Biochemist: The target is a bacterial endonuclease: MEFSRDDLNEAKRQIDSTLHKLRETIKTFESKENQGRYKSQITLARRRVKAFEIANYLIENELKS

The starting nanobody, numbered sequentially like the target, is: QVQLQESGGGLVQAGGSLRLSCAASGNTLSDKVVGWYRQAPGKEREFVAGILYGYPNYADSVKGRFTISRDNAKNTVYLQMNSLKPEDTAVYYCAARRTTESEDYWGQGTQVTVSS

Computed backbone of the complex, before any changes:
């Protein structure tokens, strides 16, 4: 099964947008005075960032081949 | 800003081994795509190996001979090069970025020379 290059490029673009939003969410929660209050949301957002970075890396590697 | 310094290059006979190091300061490599690239005289810079977290990727020409790894405690990425060939002779560069970034931060390079 071959992935279309257009679909891979679109997937990367959508993940890039999502990663930017997640990183902004982390910055916002970290900047609040009650940072401990948002600890679970920050942890979840960081786990999602890692997952999406891995997905982006796989897409990049597929685009190189 | 991350600053990268390669080391471990040198002269080695064909069939030999070298380990390159890429040490970072100013920021962590733990969440970055880190890659090794090489440039031989008169040729364009080419991809050798990359790693994100614990997931390596290799150029076909080095698969089975080179191993990339990362030590987060030392903020360092390694390239173990085995079964070296004269064709591996090049300046080796370390580079780092996030997957959302289009531009890498580059080291200064380290020379690897493989004699026949």
């Amino acid at each position: 099964m071959e992935f279309s290059r257009d679909d891979l490029n679109e997937a990367k673009r959508q993940i890039d947008s999502t990663l930017h939003k997640l990183r902004e969410t982390i910055k916002t929660f970290e900047s609040k005075e009650n940072q401990g209050r948002y600890k679970s949301q920050i942890t979840l957002a960081r786990r999602r960032v890692k997952a999406f970075e891995i997905a982006n890396y796989l897409i990049e590697n597929e685009l190189k081949s | 800003q991350v600053q990268l310094q390669e080391s471990g290059g040198g002269l080695v006979q064909a069939g030999g081994s070298l380990r390159l190091s890429c040490a970072a300061s100013g920021n962590t490599l733990s969440d970055k795509v880190v890659g090794w690239y090489r440039q031989a005289p008169g040729k364009e810079r080419e991809f050798v190996a990359g790693i994100l977290y614990g997931y390596p990727n290799y150029a076909d020409s080095v698969k089975g001979r080179f191993t990339i790894s990362r030590d987060n405690a030392k903020n360092t990425v390694y390239l173990q090069m085995n079964s070296l060939k004269p064709e591996d002779t090049a300046v080796y560069y370390c580079a780092a970025r996030r997957t959302t970034e289009s531009e890498d931060y580059w080291g200064q390079g380290t020379q690897v020379t493989v004699s026949s």

Structural biologist: However plausible they seem, the structures and binding effects here are all computed rather than measured.

Biochemist: The first replacement is R98->L in the binder's CDR3, where the arginine lies against target R23 despite their like charges. Is this design predicted to be a poorer binder than the starting one?

Structural biologist: Yes, a poorer one, and it has no reliable docked position. Removing a repulsion sounds helpful, but arginines can stack against each other, and leucine may lose that packing.

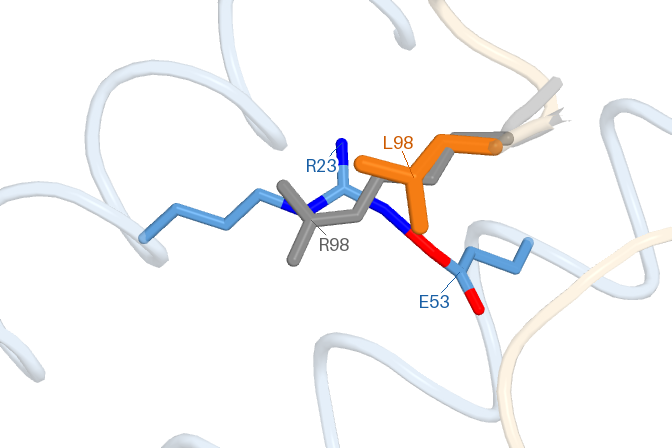
R98->L near target R23 and E53, with the old side chain gray, the new one orange and target residues blue. In every panel, a dashed line is a polar contact in that particular model; the description keeps to bonds found in a majority of the models.

Biochemist: In CDR1, K32 makes no lasting contact with the target. Should K32->Y be avoided?

Structural biologist: Yes, predicted binding drops sharply, and the model cannot place the binder with confidence. The contacts don't explain this, though a bulky ring might reshape the loop.

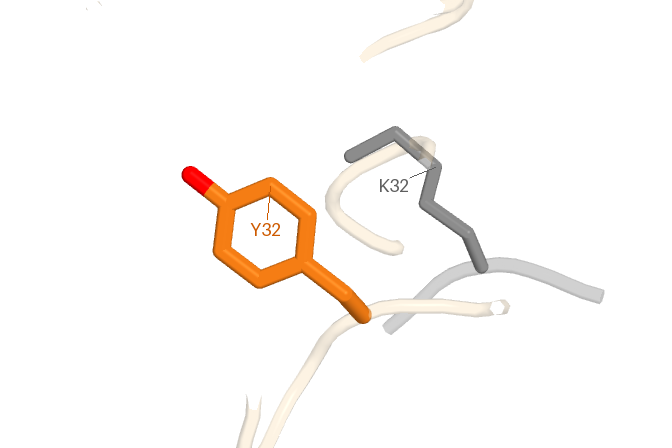
K32->Y, with no target residue near enough to draw.

Biochemist: L52 in CDR2 packs against target E53 and Y57. Does L52->F weaken or strengthen modelled binding?

Structural biologist: It weakens it greatly, leaving no convincing complex. Both side chains are hydrophobic, so I suspect shape: a rigid ring may not fit where the branched leucine does.

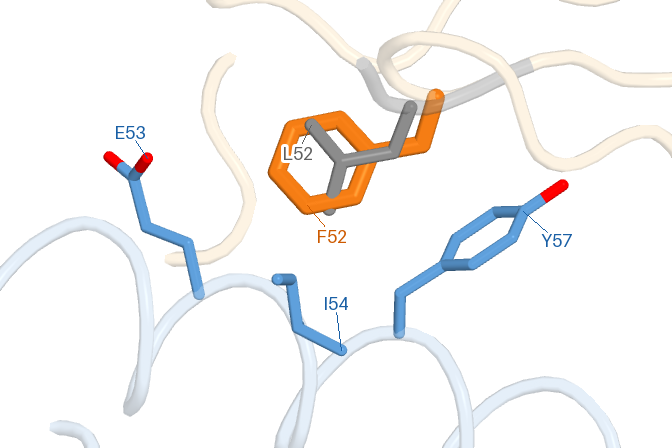
L52->F beside target E53, I54 and Y57.

Biochemist: Its neighbor Y53 rests on target K50 and I54. Tell me whether Y53->E raises, lowers or preserves predicted binding.

Structural biologist: It lowers it severely, and the binding mode becomes uncertain. Glutamate could in principle pair with target K50, but it gives up the broad ring that probably covers I54 and the lysine's hydrocarbon stem.

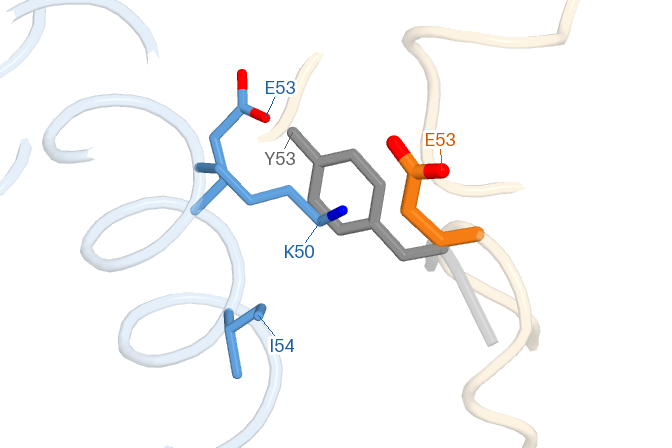
Y53->E with target K50, E53 and I54.

Biochemist: R97 in CDR3 forms a salt bridge with target E60. What is R97->K likely to do to binding?

Structural biologist: Likely diminish it a great deal, and no dependable pose emerges. The charge is kept, so the bridge may need arginine's longer reach and its flat group of several hydrogen-bond donors.

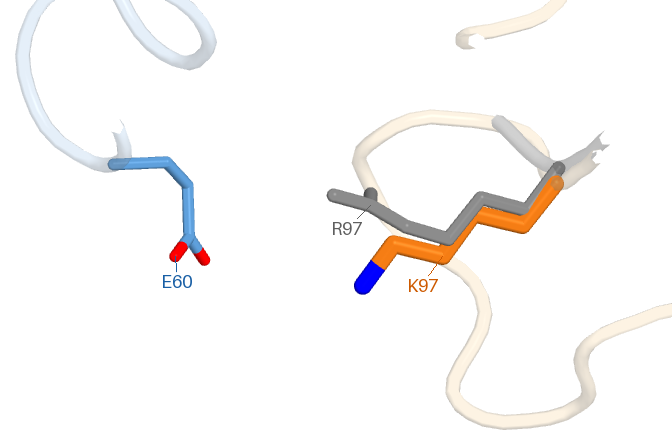
R97->K opposite target E60.

Biochemist: R97->W puts an aromatic ring in place of that same partner of E60. Is it expected to be worse at binding than the incumbent, still our starting design?

Structural biologist: Yes, far worse, again without a trustworthy pose. Tryptophan is large but cannot form a salt bridge. Taken with lysine, this suggests that neither bulk nor charge alone is enough.

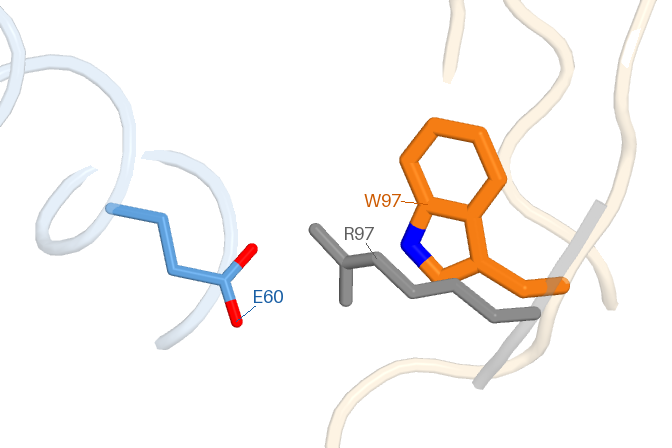
R97->W opposite target E60.

Biochemist: T99 in CDR3 has backbone hydrogen bonds to target K12 and E53, further hydrogen bonds to E53 and N56, and packing against E53, N56 and Y57. Is T99->S predicted to make a poorer binder?

Structural biologist: Yes, much poorer, with its placement unresolved. Serine keeps the hydroxyl and loses only a methyl group, which may both fill space and hold the hydroxyl in position.

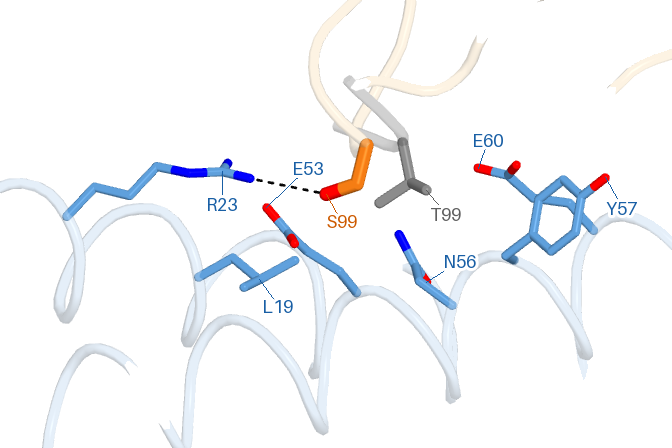
T99->S among target residues including E53, N56 and Y57.

Biochemist: T99->L puts a larger, nonpolar side chain into that network around E53 and N56. Should it be avoided?

Structural biologist: Yes, computed binding falls steeply, and no clear docking mode remains. Leucine has no hydroxyl to offer and probably crowds the site.

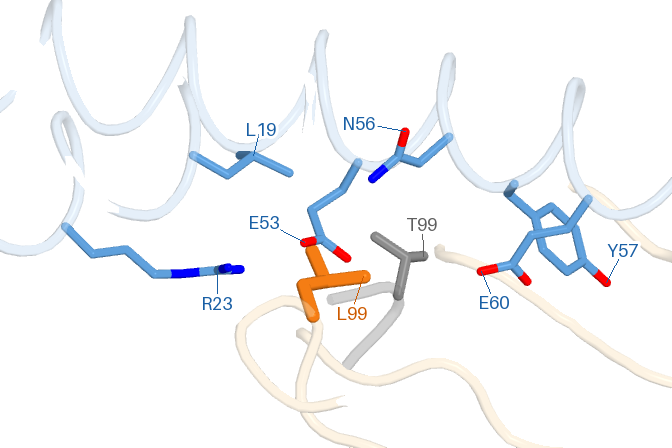
T99->L laid onto the earlier design's pose, near target E53, N56 and Y57.

Biochemist: Back in CDR2, N57 hydrogen-bonds to target N61 and packs against it. Does N57->T weaken or strengthen predicted binding?

Structural biologist: It weakens it substantially, and the complex is poorly defined. Threonine is polar too, but its shorter, branched side chain may be unable to meet N61 as the amide does.

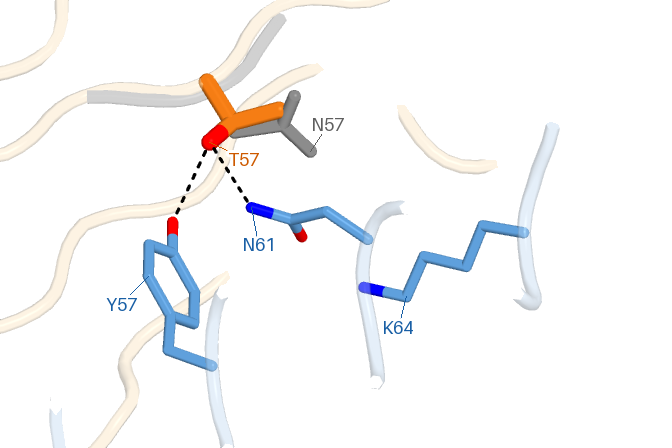
N57->T near target Y57, N61 and K64.

Biochemist: T99->K replaces the threonine bonded to target E53 and N56 with a positive residue. Does that raise, lower or preserve modelled binding?

Structural biologist: It lowers it drastically, with no settled pose. Nearby acidic residues might seem to welcome lysine, but smaller, greasier and charged substitutes all fare badly, which points to a close fit around threonine.

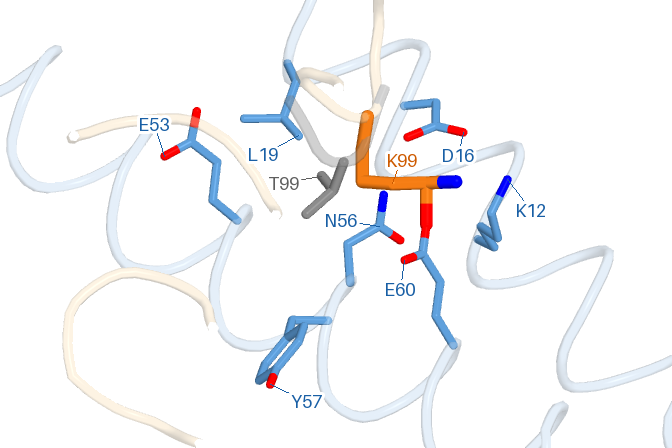
T99->K among target residues including K12, D16, E53, N56 and E60.

Biochemist: D104, later in CDR3, has no persistent target contact. What is D104->P likely to do to binding?

Structural biologist: Likely enhance it, so this design becomes the incumbent. Proline makes no steady contact either, so the interface offers no direct explanation. It may stiffen the loop carrying residues 97 to 100, or losing the negative charge may help.

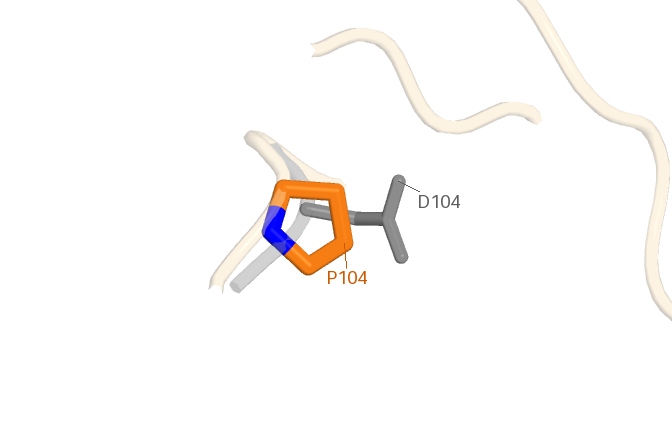
D104->P, with no target residue close enough to show.

Biochemist: With P104 in place, T100 in CDR3 packs on target D16 and L19 and hydrogen-bonds to R23. Is T100->S predicted to be worse at binding than the incumbent?

Structural biologist: Yes, far worse. Serine keeps the D16 contact and the R23 bond but loses L19. Binder Y53 gains a hydrogen bond to target E53, while T99 loses its hydrogen bonds to E53 and N56. The methyl against L19 probably helps seat this whole stretch of loop.

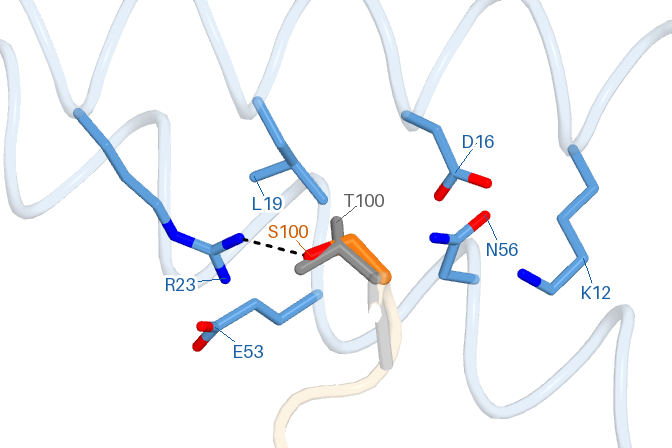
T100->S with target residues including D16, L19, R23, E53 and N56.

Biochemist: Binder G50 in CDR2 makes only a backbone hydrogen bond to target Y57. Is the G50->T design expected to be a poorer binder than the incumbent?

Structural biologist: No, a better one, and it takes over, carrying both T50 and P104. Threonine keeps the backbone bond and adds another hydrogen bond and packing against Y57, although binder I51 loses its backbone bond to that tyrosine. The new side chain seems to fill space that glycine leaves empty.

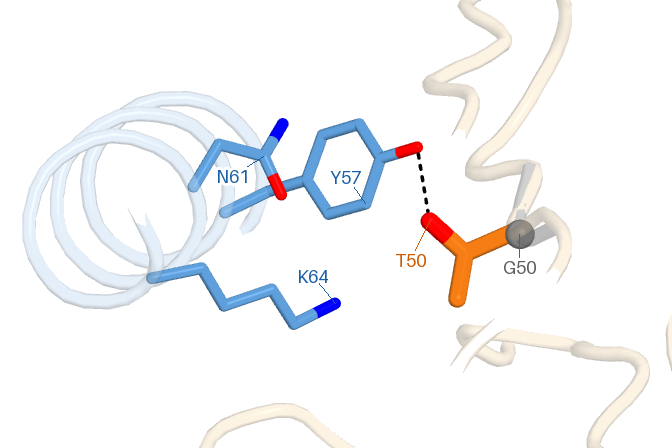
G50->T near target Y57, N61 and K64.

Biochemist: On that new incumbent, Y53->K replaces the ring lying on target K50 and I54. Should it be avoided?

Structural biologist: Yes, predicted binding drops heavily, and the binder finds no assured position. Repulsion from target K50 may contribute, but glutamate also does badly here, so the lost ring is the likelier common cause.

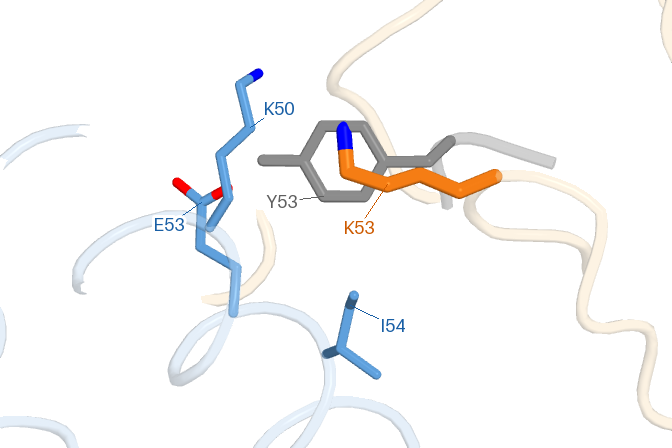
Y53->K with target K50, E53 and I54.

Biochemist: T99->S comes up again, now alongside T50 and P104, with the threonine still engaging target K12, E53, N56 and Y57. Does it weaken or strengthen modelled binding?

Structural biologist: It weakens it, though by less than before. This time there is a pose, in which serine retains only packing on E53. Binder Y53 gains a hydrogen bond to E53, but L52 loses contact with target I54, and R98 with target R23. The improved background may cushion the change, yet the hydroxyl alone apparently cannot sustain the network.

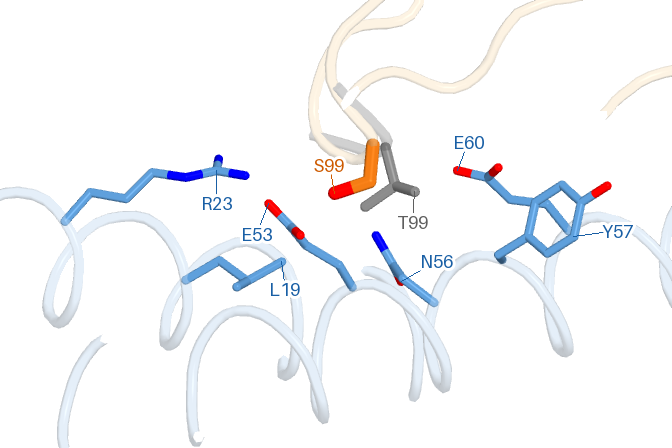
T99->S in the later design, near target R23, E53, N56 and Y57.

Biochemist: P56 in CDR2 only grazes target Y57. Does P56->L raise, lower or preserve predicted binding?

Structural biologist: It roughly preserves it, and the incumbent stays, with its proline. Leucine also just brushes Y57. Binder Y55 gains packing on that tyrosine and binder N57 a backbone hydrogen bond to it, without net benefit. This position seems peripheral enough to tolerate the change.

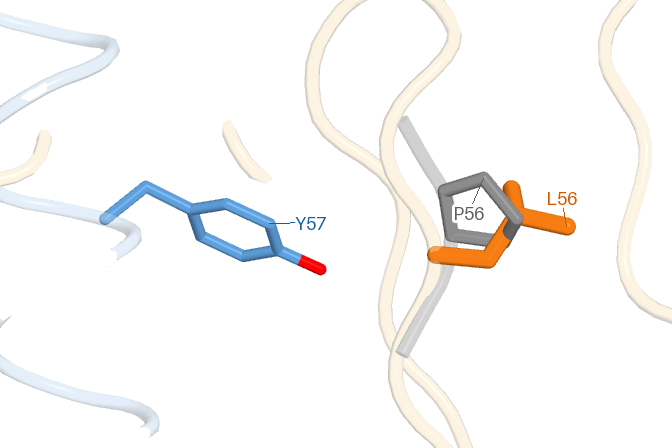
P56->L beside target Y57.

Biochemist: N57->I replaces the binder's amide that bonds to and packs on target N61. What is it likely to do to binding?

Structural biologist: Likely diminish it greatly, with no credible pose. Isoleucine's side chain cannot hydrogen-bond, and like threonine it branches close to the backbone. Both results suggest that asparagine's shape and amide matter.

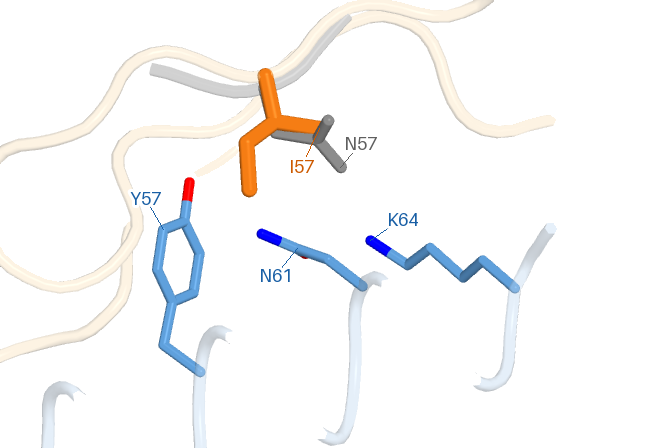
N57->I laid onto the earlier design's pose, near target Y57, N61 and K64.

Biochemist: Which design is best overall?

Structural biologist: The one with G50->T/D104->P. It is predicted to bind far better than the start, although confidence in its interface is only moderate. Its sequence is: QVQLQESGGGLVQAGGSLRLSCAASGNTLSDKVVGWYRQAPGKEREFVATILYGYPNYADSVKGRFTISRDNAKNTVYLQMNSLKPEDTAVYYCAARRTTESEPYWGQGTQVTVSS

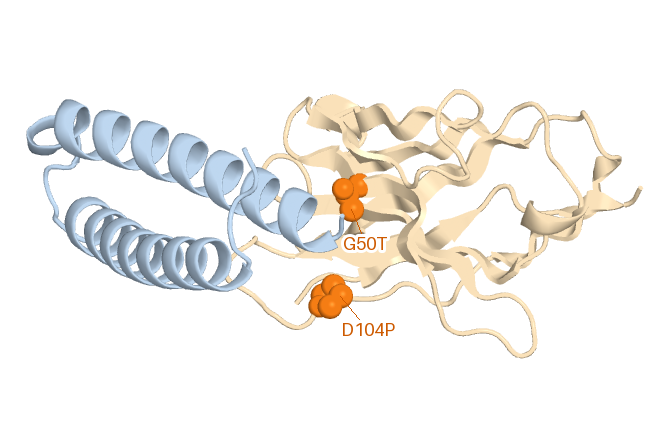
The final complex, with the target pale blue, the binder pale orange and the side chains of G50->T/D104->P as orange spheres.

Biochemist: So what does this target want from a binder?

Structural biologist: The predictions favor a close fit to its helical surface. Target Y57 is a hub, contacted by binder V33, T50, L52, Y55 and T99, and threonine suits position 50 better than glycine. Elsewhere in CDR2, they favor leucine at 52, tyrosine at 53 over target K50 and I54, and asparagine at 57 facing target N61. Framework F47 also rests on target K64, though no replacement tests it.

In CDR3, they favor arginine at 97 for target E60, arginine at 98 against target R23, and threonines at 99 and 100, which combine hydrogen bonding with packing around target E53 and N56, and L19 and R23, respectively. Proline at 104 appears to help indirectly, while position 56 tolerates leucine.

The predictions argue against charged residues at binder position 53, a ring at 52, tyrosine at 32, and threonine or isoleucine at 57. Even conservative swaps, arginine to lysine at 97 or threonine to serine at 99 and 100, cost predicted binding, so keeping a charge or a hydroxyl seems insufficient without the shape that positions it.